# Fitting a minibinder to a DUF3783 protein

An exposed row of greasy side chains invites a binder, but the polar groups around it complicate the job: any that get buried must give up their water and find a new partner. That is the problem on this DUF3783 domain-containing protein from Oscillospiraceae, where a hydrophobic helix face lies among charged residues and stretches of open backbone.

The target sequence: MEGTLLLFGYDQLPVILAAEAAVRPFGGKLQVVGPRSCGLTLGQLAAGASAPPDAAPVALGGQMAVLCGLDRHVDDLIPALQKAGILCPKAVLTETNRSWTPSALLAELHRERTALKRRG

The starting minibinder, 84 residues long: MRGKRIRLNGRPFLEAETPEEYRAEFRRNRRLRRAFRASLREAGLLRPDEPASPEALERYMERFARILEAMEPGEEVEINEPPD

All structures and binding effects here come from computed models, not measurements.

In the starting model, the binder's second helix lies against target Leu13, Pro14, Leu17 and Ala18, and its third helix reaches target Ile16, Glu20 and Arg24. A binder loop runs past target Val32 and Gly34, and the third strand pairs with the target backbone at Asp11 and Leu13. Each step mutates the parent, meaning the best design so far.

## The third strand and second helix

Our model suggests that valine in place of binder Glu78 has little effect on recognition of the target. Both residues make backbone hydrogen bonds with target Asp11 and Leu13 and rest against target Gln12. The glutamate's charge therefore seems dispensable, but with nothing gained, the starting design remains the parent.

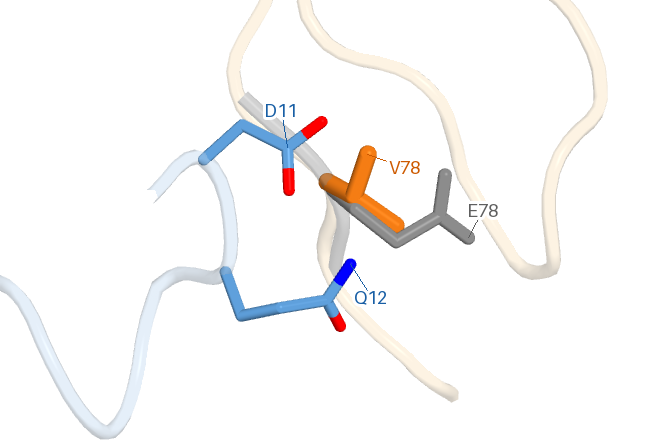
Valine (orange) in place of binder Glu78 (gray), with target Asp11 and Gln12 in blue. These views use one predicted model apiece and draw its polar contacts as dashes; a bond that most other predictions lack is treated as absent in the text.

Upon putting tryptophan in place of binder Ser39, the complex is predicted to form far less readily. The small serine sits on the second helix against target Leu13 and Pro14. The variant cannot be placed reliably on the target, perhaps because an indole ring needs more room than this spot offers. Serine stays.

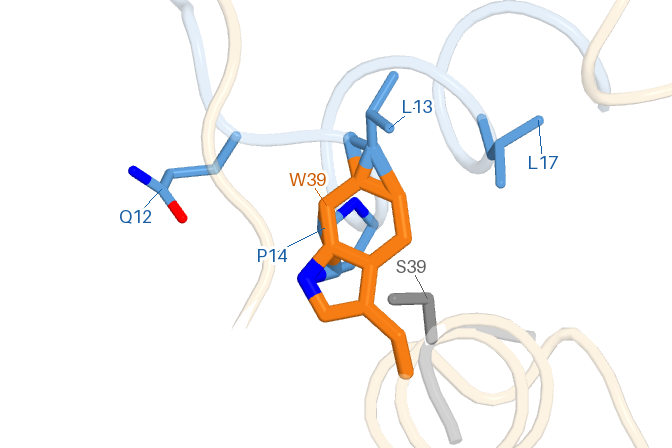
Tryptophan in place of binder Ser39, with target Gln12, Leu13, Pro14 and Leu17.

The binder next takes asparagine in place of Glu78, and its predicted grip loosens greatly. No dependable complex emerges to show the strand pairing with target Asp11 and Leu13. Since valine is tolerated, lost charge is an unlikely cause; asparagine's weaker preference for strands is more plausible. The mutation is dropped.

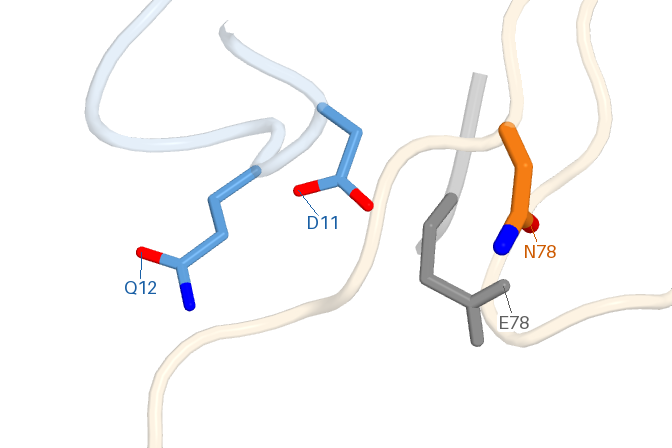
Asparagine in place of binder Glu78, with target Asp11 and Gln12.

## The loops and the helix contacts

With phenylalanine in place of Glu72, the binder is predicted to fall far short of the parent. The glutamate hydrogen-bonds to target Ser37 and the backbone of target Gly34, which a phenyl ring cannot do, and the ring finds no lasting contact. Binder Phe36, Leu40 and Leu45 also lose target Leu17, suggesting that this loop helps position the whole binder. Glu72 is kept.

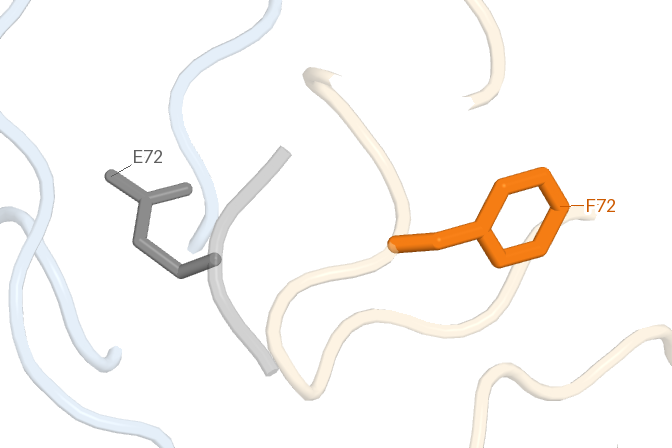
Phenylalanine in place of binder Glu72, with the old binder laid onto the new pose and no target residue near enough to draw.

For the variant with alanine in place of binder Glu42 and tyrosine in place of binder Phe64, predicted affinity declines sharply. The original residues touch target Pro14 and Leu13, respectively, whereas the variant has no trustworthy placement. This step alone cannot divide the blame, and neither mutation goes forward.

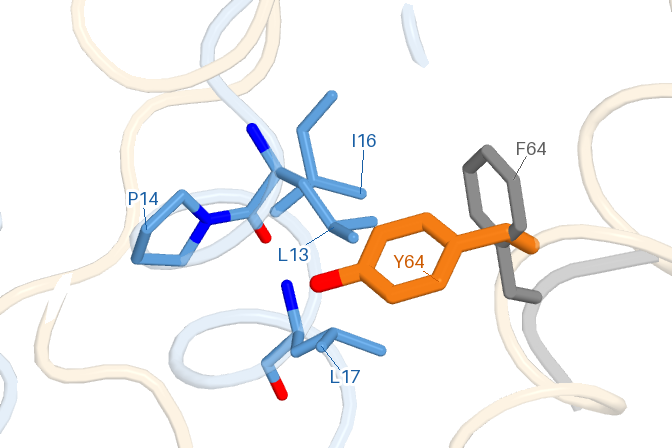
Tyrosine in place of binder Phe64, laid onto the parent's pose, with target Leu13, Pro14, Ile16 and Leu17.

Here's what arginine in place of the binder's Glu17 does: it lowers predicted affinity a great deal. Neither residue keeps in touch with the target from this loop position. Binder Glu72 loses its hydrogen bond to target Ser37, but the contacts do not really explain so large an effect. The parent stands.

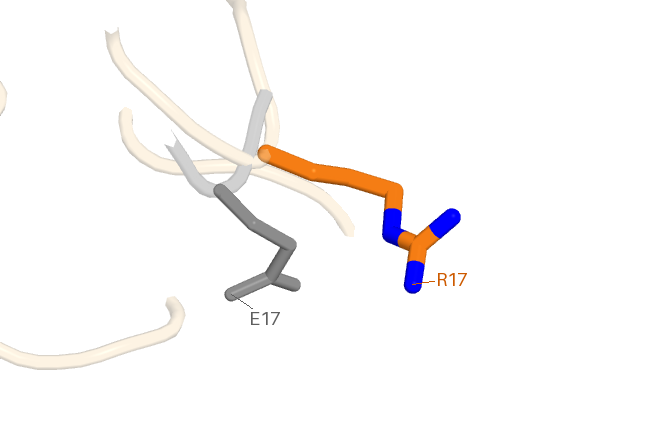
Arginine in place of binder Glu17, with the old binder laid onto the new pose and no target residue within drawing range.

## Along the target's helix

Our model suggests that histidine in place of binder Val77 severely hinders recognition. Valine suits the third strand and nestles against target Leu13 and Ile16. The variant's position is uncertain, but a larger, polar ring is probably a poor match for these aliphatic neighbors. Valine is retained.

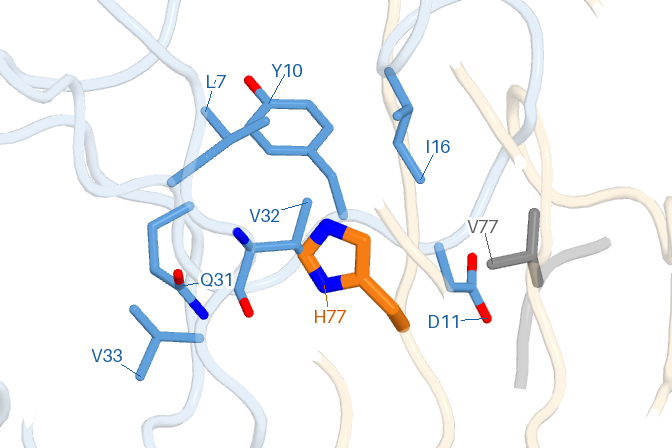
Histidine in place of binder Val77, laid onto the parent's pose, with target residues including Tyr10, Asp11, Ile16 and Val32.

Upon introducing tyrosine in place of both Ser39 and Arg63 of the binder, the complex is expected to form much less readily. One ring replaces the small residue beside target Leu13 and Pro14, and the other removes the charge that pairs with target Glu20. Either could explain why the model settles on no clear arrangement, and both are discarded.

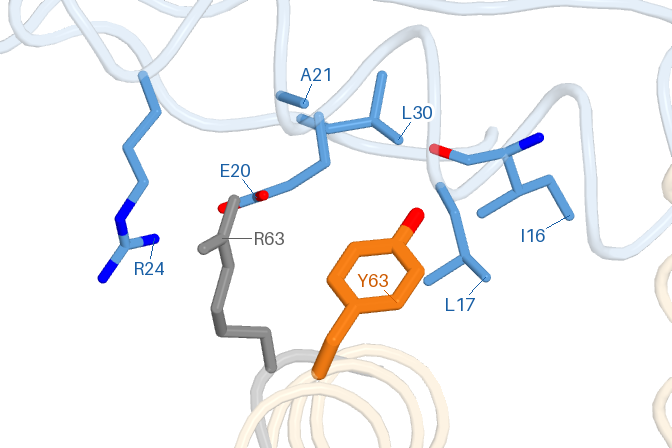
Tyrosine in place of binder Arg63, laid onto the parent's pose, with target residues including Leu17, Glu20 and Arg24.

The binder is then altered by tryptophan in place of Arg63 alone, and its modelled grip is greatly loosened. Arginine forms a salt bridge with target Glu20 and lies against target Arg24 despite their like charges. Tryptophan yields no reliable complex, suggesting that aromatic bulk is a poor substitute for that arrangement. Arginine stays.

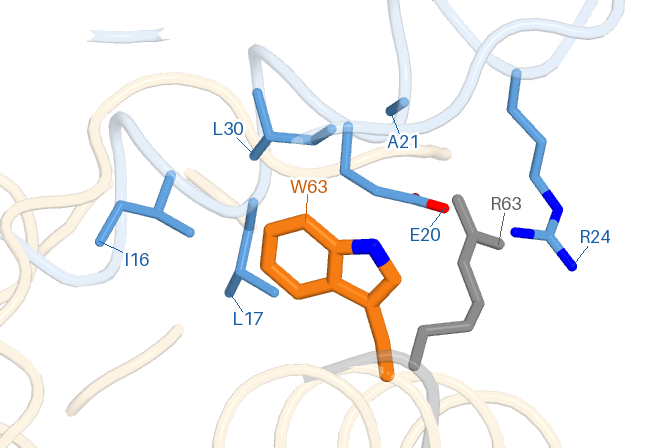
Tryptophan in place of binder Arg63, laid onto the parent's pose, with target residues including Glu20, Ala21 and Arg24.

With tyrosine in place of Leu45, the binder badly underperforms the parent in the prediction. From the loop after the second helix, leucine covers target Leu17 and Ala21. The variant has no convincing fit, possibly because a long, rigid ring cannot lie on that patch as leucine does. It is set aside.

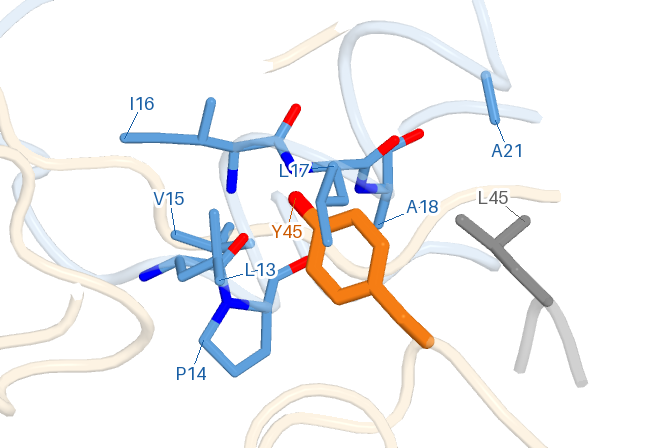
Tyrosine in place of binder Leu45, laid onto the parent's pose, with target residues including Leu17, Ala18 and Ala21.

For the variant with only tyrosine in place of binder Phe64, computed affinity drops steeply. Phenylalanine contacts target Leu13, and adding a hydroxyl leaves the binding mode unresolved, perhaps because that group lands in nonpolar surroundings. This mutation could by itself account for the earlier loss with alanine at binder position 42. Phe64 remains.

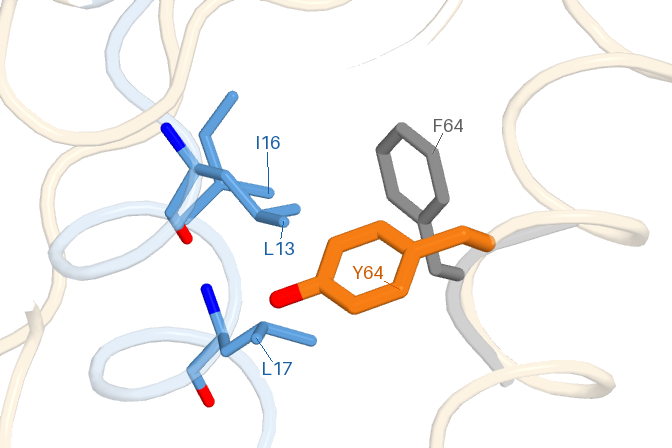
Tyrosine in place of binder Phe64, laid onto the parent's pose, with target Leu13, Ile16 and Leu17.

Here's what tyrosine in place of Ala43 and lysine in place of Glu78 do to this binder: they lower predicted affinity greatly. The tyrosine keeps target Pro14 and Ala18 and adds Val15, while the lysine preserves the strand pairing and gains a salt bridge to target Asp11. However, binder Ser39, Leu40 and Glu42 lose target Leu13, Leu17 and Pro14, respectively. The ring may be wedging the second helix away, though neither mutation is tested alone. Both are dropped.

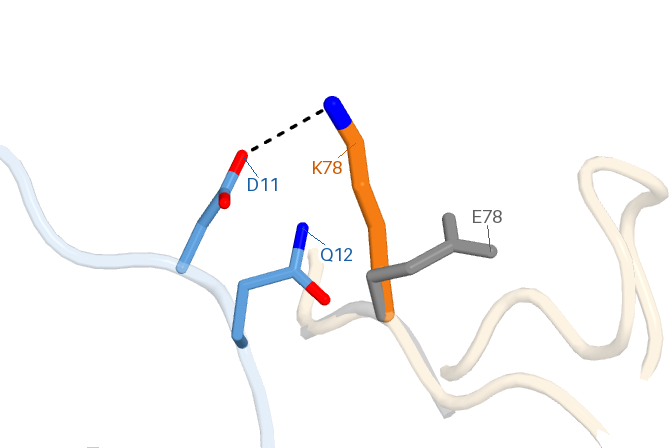
Lysine in place of binder Glu78, with target Asp11 and Gln12.

Our model suggests that valine in place of binder Leu45 strongly hinders recognition. No secure placement is found, and the shorter side chain may fail to reach target Leu17 and Ala21. With both a larger and a smaller residue faring poorly, this position appears to select for shape, and leucine is kept.

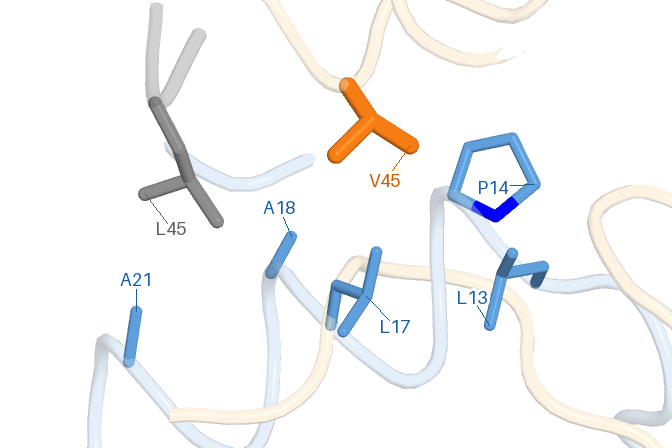
Valine in place of binder Leu45, laid onto the parent's pose, with target residues including Leu17, Ala18 and Ala21.

## Around target Leu13

Upon putting tyrosine in place of binder Phe36 and serine in place of binder Phe64, the complex is predicted to form far less readily. Both phenylalanines touch target Leu13, and Phe36 also meets target Leu17. The variant cannot be docked with confidence. A more polar cover over these leucines is a likely cause, though the two effects cannot be separated. The parent is unchanged.

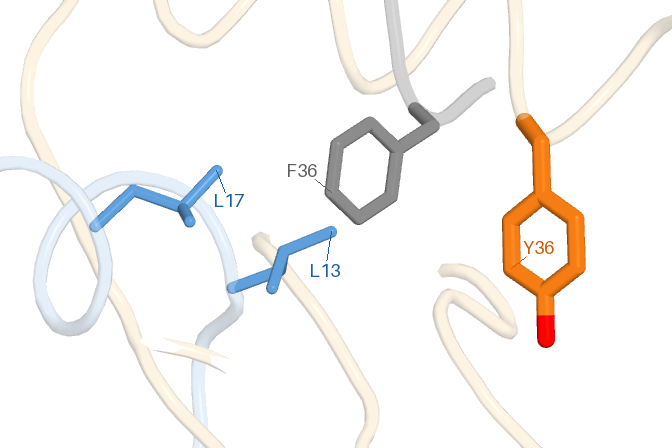
Tyrosine in place of binder Phe36, laid onto the parent's pose, with target Leu13 and Leu17.

The binder next takes isoleucine in place of Leu8 and methionine in place of Ile79, and its predicted grip tightens. Position 8, on the first strand, has no persistent target contact before or after, and methionine touches target Leu13 just as Ile79 does. The contacts thus leave the gain unexplained; a more adaptable side chain or better packing within the binder might be responsible. Both mutations enter the new parent.

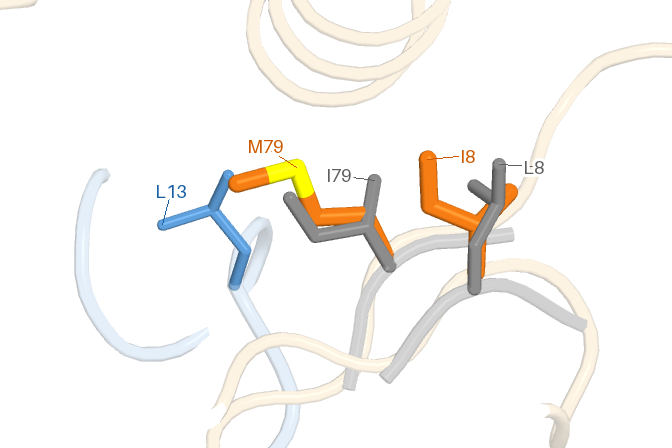
Methionine in place of binder Ile79 and isoleucine in place of binder Leu8, with target Leu13.

## The edges of the patch and the target's backbone

With isoleucine in place of Ala43 and lysine in place of Arg63, the binder is predicted to trail its new parent by a wide margin. The model offers no firm structure for this complex. Isoleucine may crowd target Pro14 and Ala18, or lysine, though still positive, may meet target Glu20 less well than arginine does. Neither is adopted.

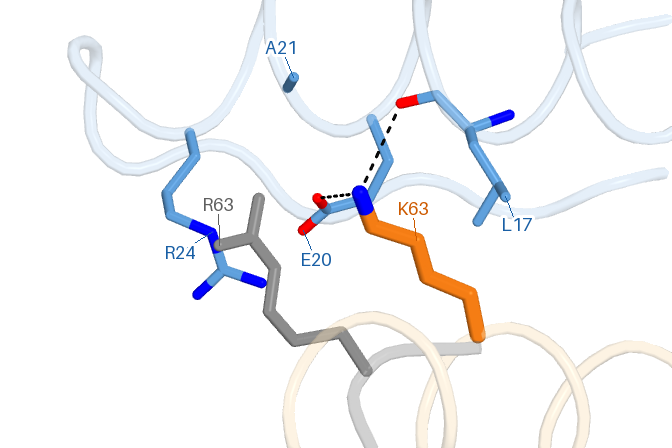
Lysine in place of binder Arg63, with target Leu17, Glu20, Ala21 and Arg24.

For the variant with glutamine in place of binder Glu75, predicted affinity improves. Both residues rest on target Gly34, but glutamine adds a hydrogen bond to the backbone of target Val32. Its amide can donate to a carbonyl, as a carboxylate cannot, which plausibly explains the gain even though binder Glu72 loses its bond to the target's Gly34 backbone. Gln75 joins Ile8 and Met79 in the parent.

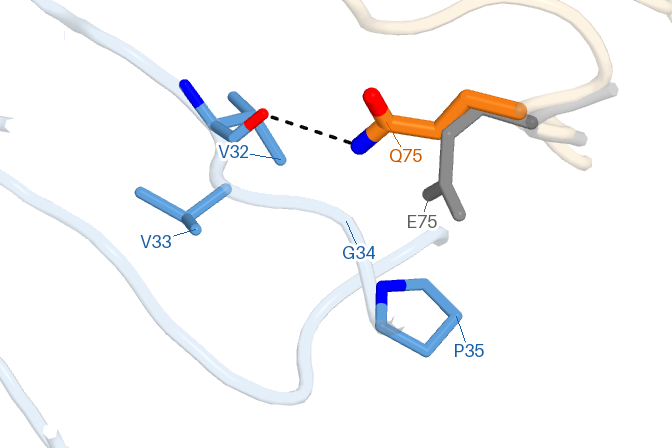
Glutamine in place of binder Glu75, with target Val32, Val33, Gly34 and Pro35.

Here's what proline in place of Glu42 and tyrosine in place of Ile67 do to this binder: they sharply lower computed affinity. Proline still touches target Pro14. Tyrosine keeps target Ile16 but trades Glu20 for Val32, hydrogen-bonding to its backbone. Binder Arg7 gains a salt bridge with target Asp11, yet binder Leu40, Leu45 and Met71 lose target Leu17, Ala21 and Val32, respectively. Either a proline-strained helix or the bulky ring could disturb that packing, and both mutations are left behind.

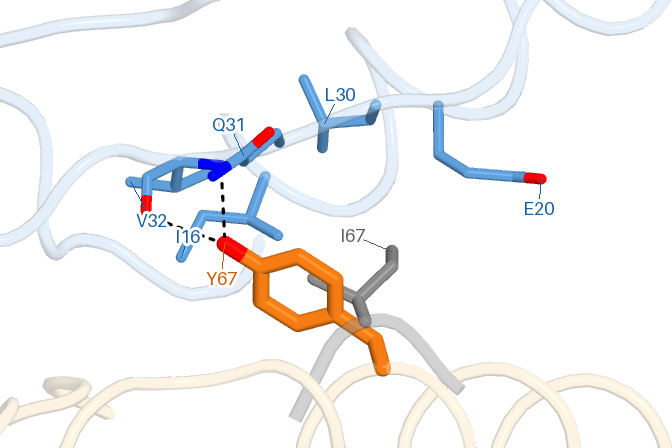
Tyrosine in place of binder Ile67, with target Ile16, Glu20, Leu30, Gln31 and Val32.

Our model suggests that histidine in place of binder Glu78 leaves recognition about the same. The backbone bonds to target Asp11 and Leu13 persist, while the residue's packing shifts from target Gln12 to Asp11 and binder Val77 loses target Ile16. As with valine, the strand pairing seems to matter more than the charge. The parent keeps Glu78.

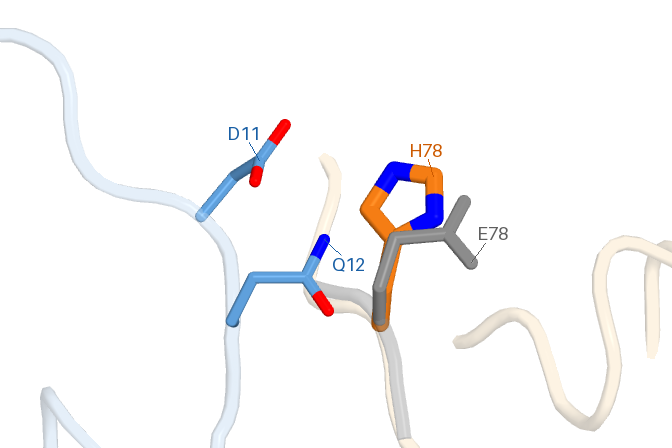
Histidine in place of binder Glu78, with target Asp11 and Gln12.

## The whole interface

The best design carries isoleucine in place of Leu8, glutamine in place of Glu75 and methionine in place of Ile79. It is predicted to bind far better than the start, and its interface is modelled with confidence.

Its sequence: MRGKRIRINGRPFLEAETPEEYRAEFRRNRRLRRAFRASLREAGLLRPDEPASPEALERYMERFARILEAMEPGQEVEMNEPPD

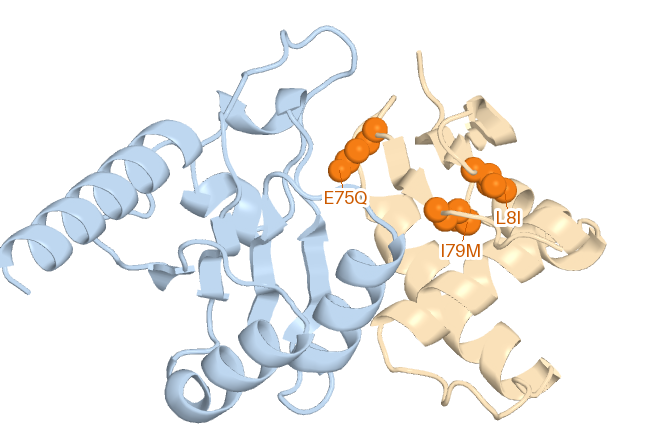
The final complex, with the target pale blue, the binder pale orange and the side chains that differ from the start as orange spheres.

The predictions favor a closely fitted nonpolar cover over target Leu13, Ile16 and Leu17. On the binder, that means phenylalanines at 36 and 64, leucines at 40 and 45, Ile67 and Val77, along with Met79, whose benefit is seen only together with Ile8. Binder positions 39 and 43, beside target Pro14, appear best kept small, although position 43 is only changed in pairs.

Around that cover, the models favor specific polar partners: binder Arg63 for target Glu20, binder Gln75 for the backbone of target Val32, and binder Glu72, which in the final design hydrogen-bonds to target Ser37 and the backbone of target Arg36 and Ser37. Binder position 78 pairs through its backbone and accepts glutamate, valine or histidine, but not asparagine.

The predictions argue against adding large rings along the target helix, putting polar groups into the nonpolar cover, or shortening binder Leu45. They also disfavor a new salt bridge or hydrogen bond when it comes at the cost of packing on the target helix.